Designing a minibinder against an Oxalobacteraceae core-binding domain protein

The target was a core-binding (CB) domain-containing protein from Oxalobacteraceae, shown here as what may be one of its domains: MASFRKHKSGWRVEIFVQGTRESGVFSTKAEASSWAAERESQLRRSDASGIVLEKTCPQAFERYRDEVSVHKKGARWETIRLAAIASHLVAGKKLGEYLIAEVTPDILGQWRDMRLKTVLGSTVNRDLNLISHVFTTARREWKWAAKSPTADVRRPKDPPPRDRLISQEEIDRICLALGYDGQFTPDVA

The starting design was a 66-residue minibinder: HMTREEKEELKEKLLKEIKEFFREELREKLAKAKSKEEREAVLEEVALDYLFVMEDFEKWVKRMMQ

Computed backbone of the complex, before any changes:
């Protein structure tokens, strides 16, 4: 049930659905009414915590790209990493086929363990940091998650398995492609 | 809903951004390295990290270009 009050900066609306109270301030009463109707519908579809349970990982990744990554150096790089993470198979399906609510610490732990077979622990930690930022944003800003599952995932420290070690020839080739040839102006320290 | 030309331009821009990001990371880490052994470890760490990112990038390109 929504109530509306004229306030000094616009229109304040308060809703109460299944024991949950929420409020907002909007420039017009029409905007306040539209928000109230949509928010009440969302709360009835979710549990009493107000979480929208039907959102998927790709929806979160896309919204994070559009609202958060766009303001960072390397925004397109984060987009590529999130798309790659979405393609990873975990427990028989891609992470991009999971609802946000289905991504538990157990699911992320399985993802971590699979990734450690082929990448460094530092790479997995970098990906986990990105995933953590997405889920924290989804929880705090969007109400699309009840909690961030990455807080309960043990972080790796060990190097990757030996069969994924990189040869010196590969190191030299990659560093040259990155502009380091041994005569590239090294920084002074 | 991108054209093929738009997809190729995006691929090239993203590849350039990936390389520049890792070039800067390499420079920063080399500046902090205090011994030959630390420099060699930095080169290995950055090269391996770049390799795995490029594997994911190439998978993404294949999906996008299809």
């Amino acid at each position: 049930m929504a109530s509306f009050r004229k306030h000094k900066s616009g229109w304040r609306v308060e809703i109460f659905v299944q024991g949950t109270r929420e409020s907002g301030v909007f420039s017009t009463k029409a905007e306040a009414s539209s928000w109230a109707a949509e928010r009440e519908s969302q709360l009835r579809r979710s549990d009493a915590s107000g979480i929208v349970l039907e959102k998927t990982c790709p929806q979160a990744f896309e919204r994070y790209r559009d609202e958060v990554s766009v303001h960072k150096k390397g925004a397109r790089w984060e987009t590529i990493r999130l798309a790659a993470i979405a393609s990873h198979l975990v427990a028989g399906k891609k992470l991009g086929e999971y609802l946000i609510a289905e991504v538990t610490p157990d699911i992320l732990g399985q993802w971590r363990d699979m990734r450690l077979k082929t990448v460094l622990g530092s790479t997995v930690n970098r990906d986990l940091n990105l995933i953590s930022h997405v889920f924290t944003t989804a929880r705090r800003e969007w109400k699309w998650a009840a909690k961030s599952p990455t807080a309960d995932v043990r972080r790796p420290k060990d190097p990757p398995p030996r069969d994924r070690l990189i040869s010196q020839e590969e190191i030299d080739r990659i560093c040259l492609a990155l502009g380091y040839d041994g005569q590239f102006t090294p920084d002074v320290a | 809903h991108m054209t093929r030309e738009e997809k190729e331009e995006l691929k090239e821009k993203l590849l350039k951004e990936i390389k520049e990001f890792f070039r800067e990371e390499l420079r920063e880490k080399l500046a902090k390295a205090k011994s030959k052994e630390e420099r060699e470890a930095v080169l290995e760490e950055v090269a391996l990290d770049y390799l795995f990112v490029m594997e994911d990038f190439e998978k993404w390109v294949k999906r996008m270009m299809q």

The site was largely helical and drew on target residues 73 to 84, 118 to 126 and 158 to 187. All structures and binding effects described here were computed rather than measured. The starting design, built around two helices, could not be placed reliably on the target, and it served as the first running best. Changes always refer to the binder.

Step 1 was K13E/L43K, in the first and second helices respectively, where the old residues had no dependable contacts. Per the model, the pair probably did not alter affinity, and it was dropped. Glu13 formed a salt bridge with target Arg76, while Lys43 formed one with target Asp172 and lay against Cys175 and Tyr180. These plausible pairings were apparently not enough.

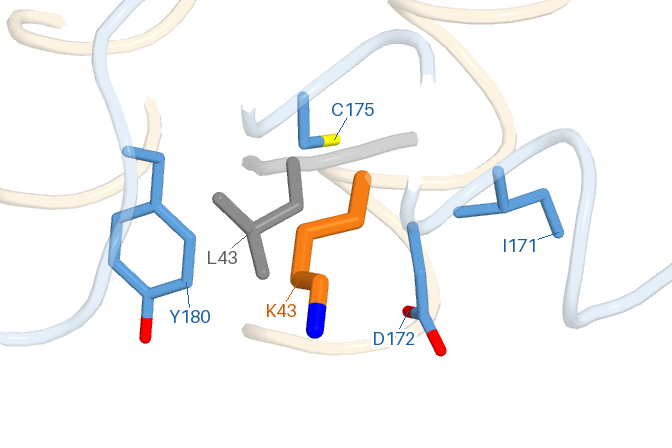
L43K beside target Ile171, Asp172, Cys175 and Tyr180, with the old side chain gray, the new one orange and the target residues blue. In every panel, a dashed line is a polar contact in that particular model; the text goes by what most predictions agree on, which may be fewer bonds.

Step 2 tried K19E/V53I on the starting design, reversing a charge in the first helix and enlarging a side chain in the second. Predicted binding stayed flat, and neither change was kept. The binder still had no settled position, leaving no contacts to interpret.

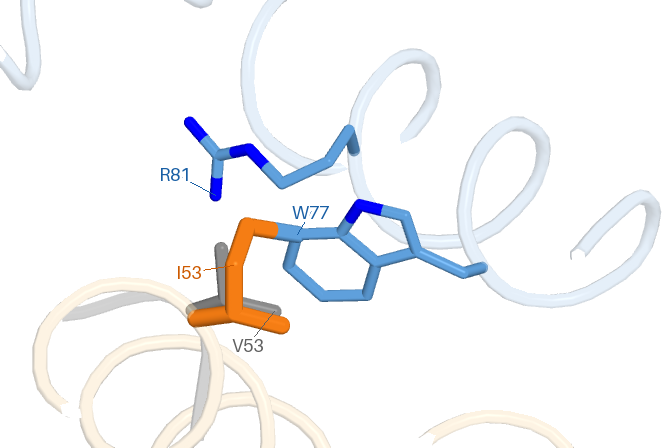
V53I with target Trp77 and Arg81.

Step 3 applied L10N/E24Y to the first helix and F57M to the second, again at positions without known partners. This made for an essentially unchanged binder in the prediction, and it was set aside. Its placement remained uncertain.

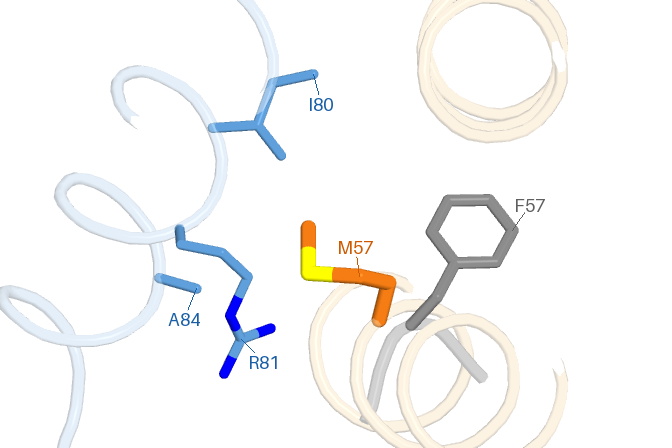
F57M with target Ile80, Arg81 and Ala84, the old binder overlaid on the new pose.

Step 4, L14F/L43F, replaced a leucine in each helix of the unplaced starting design. The model suggested about the same affinity, so the start remained the running best. Phe14 rested on target Arg76 and Ile80, and Phe43 on Ile171, Ile174, Cys175 and Tyr180. The contacts do not explain why this packing brought no gain.

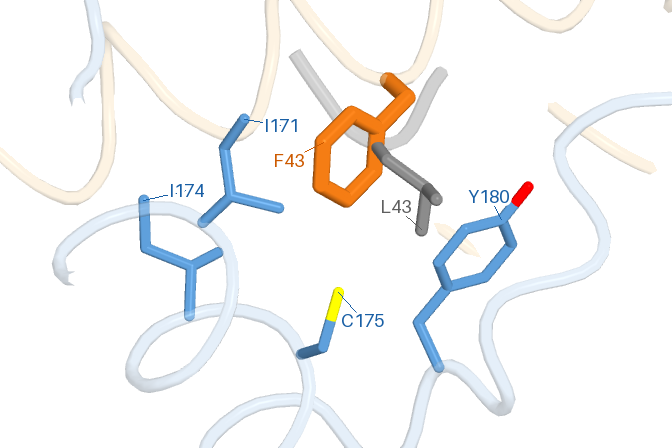
L43F with target Ile171, Ile174, Cys175 and Tyr180.

Step 5 made D49E/F52D/V53A, clustered in the second helix and likewise without established contacts. Predicted binding went up sharply, and this became the running best. Glu49 hydrogen-bonded to target Ser122 and formed a salt bridge with Arg126. Asp52 lay against target Val119 and hydrogen-bonded to Thr123, and Ala53 packed against Trp77. Carboxylates probably suited this polar patch, while a small alanine may have left room for the tryptophan, but no change could be credited alone.

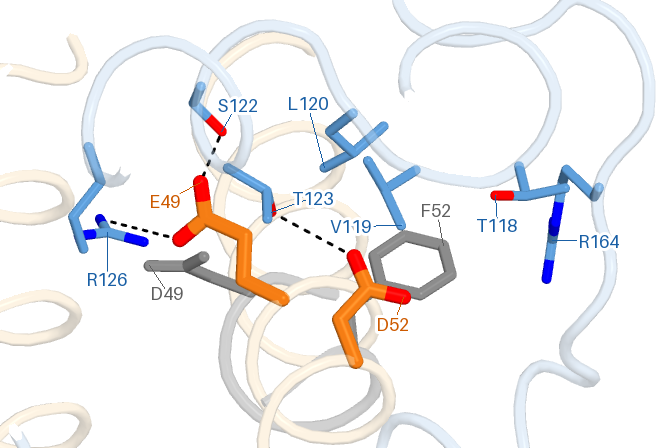
F52D and D49E with target residues including Val119, Ser122, Thr123 and Arg126.

Step 6 was F21L/K29A/E49P. In the first helix, Phe21 had packed against target Trp77 and Arg126, and Lys29 had grazed Ser122. Glu49 had engaged Ser122 and Arg126. The set made for a far worse predicted binder and was discarded. No reliable placement survived. Proline lacks a carboxylate and disrupts helices, making it a likely culprit, though the other changes may have contributed.

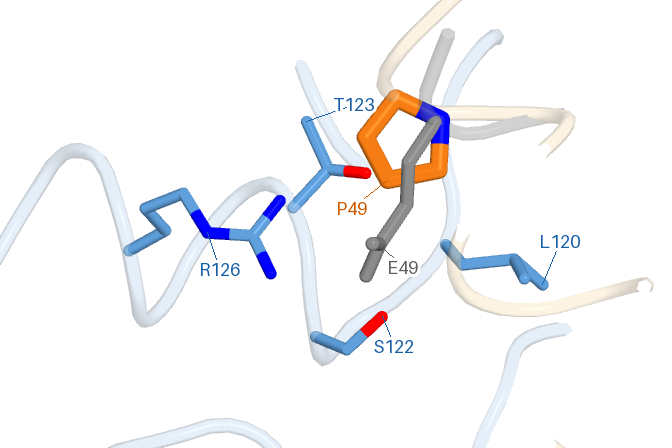
E49P with target Leu120, Ser122, Thr123 and Arg126.

Step 7 was E17K, in the first helix. Glu17 had lain against target Gly74 and Arg76, hydrogen-bonded to the backbone of Arg76 and Trp77, and formed a salt bridge with Arg76. Per the model, the change probably lowered affinity greatly, and it was not kept. The binder lost its defined position. Lysine cannot accept hydrogen bonds from backbone amides, and its charge would likely repel the arginine.

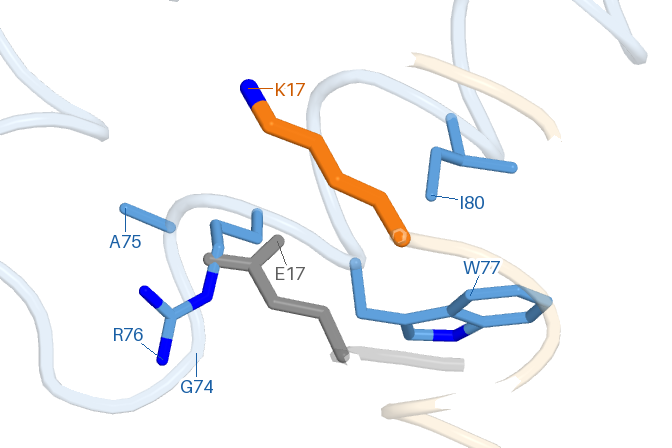
E17K with target Gly74, Ala75, Arg76 and Trp77.

Step 8 was D56E, in the second helix, where Asp56 had only brushed target Ile80 and Ala84. Binding was predicted to go up, and the change was carried forward. Glu56 packed against Ala84. Since the charge was the same, the benefit probably came from the extra methylene's reach.

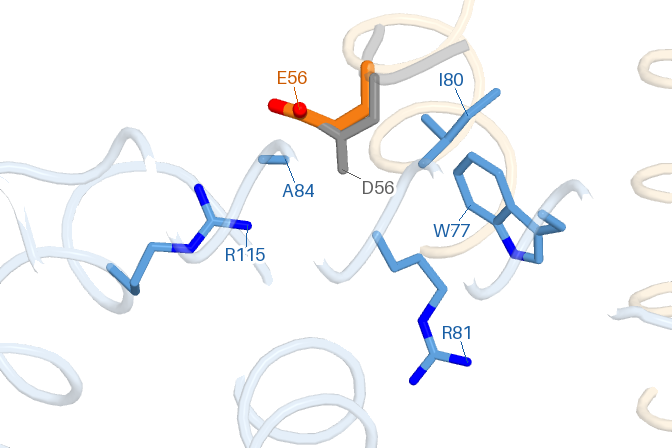
D56E with target Trp77, Ile80, Arg81 and Ala84.

Step 9 combined E49K/E56Q. Glu49 had been bound to target Ser122 and Arg126, and Glu56 had rested on Ala84. The pair made for a much weaker binder in the model and was rejected. The complex no longer had a dependable arrangement. A lysine facing Arg126 was a plausible cause, but neutralizing position 56 could also have mattered.

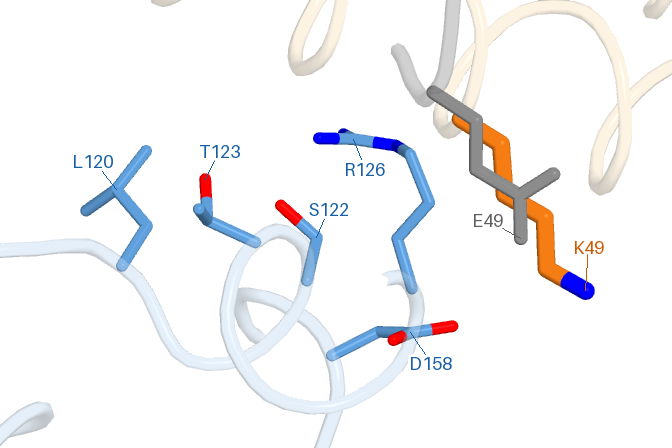
E49K with target Ser122, Thr123, Arg126 and Asp158.

Step 10 was L14K. Leu14, in the first helix, had nestled against target Arg76, Trp77 and Ile80. The model indicated a large loss of affinity, so leucine stayed. The variant could not be placed with confidence. A positive charge probably fitted poorly against nonpolar side chains and beside an arginine.

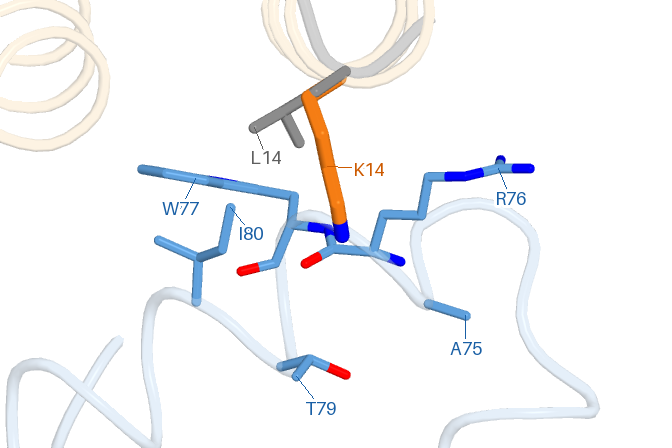
L14K with target Arg76, Trp77 and Ile80, the variant overlaid on the earlier design's pose.

Step 11 made L43K/E55K in the second helix. Leu43 had packed against target Cys175 and Tyr180, and Glu55 had formed a salt bridge with Arg164. Predicted binding rose, giving a new running best. Lys43 kept the leucine's contacts, added target Ile171 and paired with Asp172, while Lys55 merely skimmed Thr118. Elsewhere, binder Arg23 gained a hydrogen bond to the target's Thr185 backbone and a salt bridge with Asp187.

Lysine can pack with its stem while pairing at its tip. L43K had accompanied no gain in step 1, so it may help only when the rest of the interface holds, and E55K's share remained unknown.

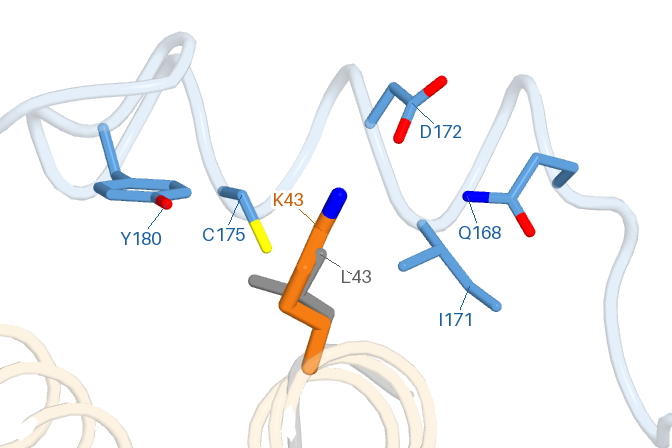
L43K with target Ile171, Asp172, Cys175 and Tyr180.

Step 12 was F21E/S35G. Phe21 had lain against target Trp77 and Arg126, whereas Ser35, in the binder's loop, had no lasting contact. The pair made for a better predicted binder and was adopted. Glu21 packed against Arg126 and formed a salt bridge with it, and Gly35 stayed clear of the target. Binder Phe22 now met Arg126 and binder Phe57 met Trp77, while Glu49 lost its salt bridge and Leu26 its contact with target Cys175. The new charge pairing probably helped, although an effect of glycine on the loop could not be excluded.

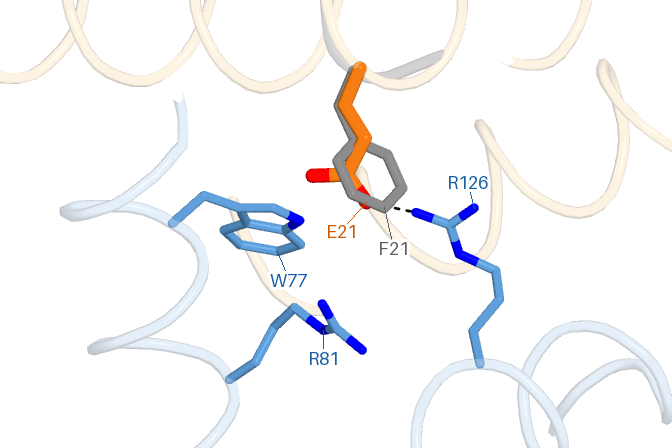
F21E with target Trp77, Arg81 and Arg126.

Step 13 applied E21A/E25M to first-helix glutamates that both formed salt bridges with target Arg126. Per the model, affinity probably fell steeply, and both glutamates were retained. Ala21 made no lasting contact, and Met25 only packed against the arginine. The binder's Phe22 and Phe57 lost their recent contacts, and near target Arg164 a new salt bridge from Asp52 came with a like-charge approach by Lys55. Stripping Arg126 of acidic partners was the likely cost.

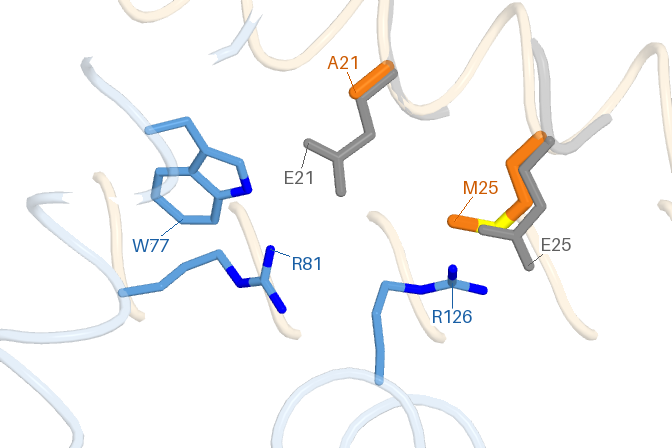
E21A and E25M with target Trp77, Arg81 and Arg126.

Step 14 was E17A/L26V, both in the first helix. Glu17 had gripped target Arg76 and the nearby backbone, and Leu26 had packed against Tyr180 and Phe184. Binding was predicted to go down substantially, and the pair was dropped. Ala17 had no steady partner, and Val26 just grazed target Leu178. Binder Leu10 replaced Lys13 against Arg76, and Arg23 left Phe184. The result agreed with step 7 on the value of Glu17, though the shorter valine may have shared the blame.

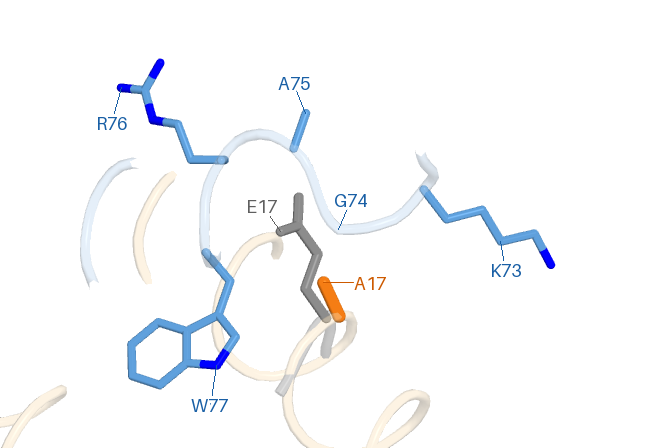
E17A with target Lys73, Gly74, Arg76 and Trp77.

Step 15 tried K13M/V46I. Lys13 had lain against target Arg76 despite their like charges, and Val46, in the second helix, had brushed Leu178. The modelled binder was about as good as before, so the running best stood. Met13 and Ile46 touched those same partners only lightly. Binder Glu45 gained contact with Ser122, but Glu40 lost a hydrogen bond to Gln168, and Ala53 left Trp77. As in step 1, replacing Lys13 brought no evident benefit, suggesting that the repulsion mattered little.

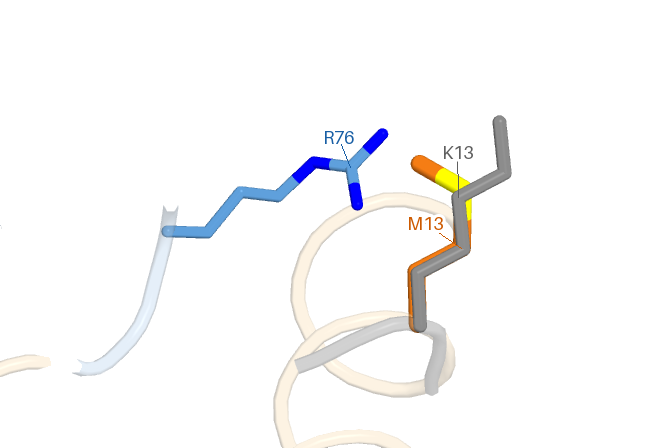
K13M with target Arg76.

The best design overall came from step 12 and carried F21E/S35G/L43K/D49E/F52D/V53A/E55K/D56E. It had a confidently modelled interface and was predicted to bind far better than the start.

Its sequence was: HMTREEKEELKEKLLKEIKEEFREELREKLAKAKGKEEREAVKEEVALEYLDAMKEFEKWVKRMMQ

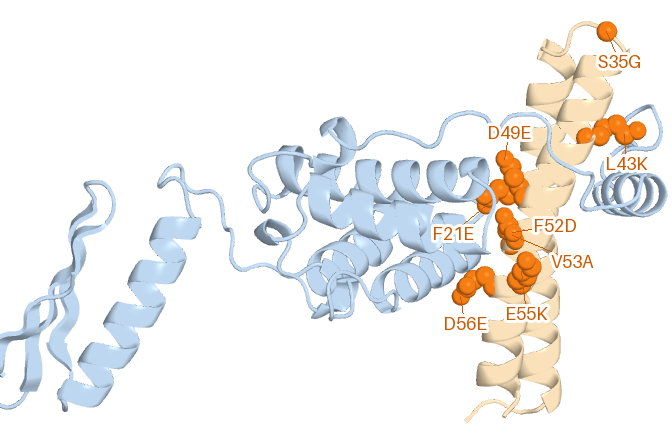
The whole final complex, with the target pale blue, the binder pale orange and side chains that differ from the start shown as orange spheres.

The predictions favored acidic side chains facing target Arg76 and Arg126: glutamate at binder position 17, where it also reached the backbone, and at 21 and 25. Binder Glu49 and Asp52 suited the polar patch at target Ser122 and Thr123. The surface around target Trp77, Ile80 and Ala84 was served by nonpolar Leu14, small Ala53 and the reach of Glu56. Near target Tyr180 and Phe184, the favored design used Leu26 for packing, with Lys43 and Arg23 pairing with target Asp172 and Asp187.

The predictions argued against lysine at binder positions 14 and 17. Less certainly, because these changes came in groups, they disfavored lysine or proline at 49, removing the acids at 21 and 25, and shortening the side chain at 17 or 26.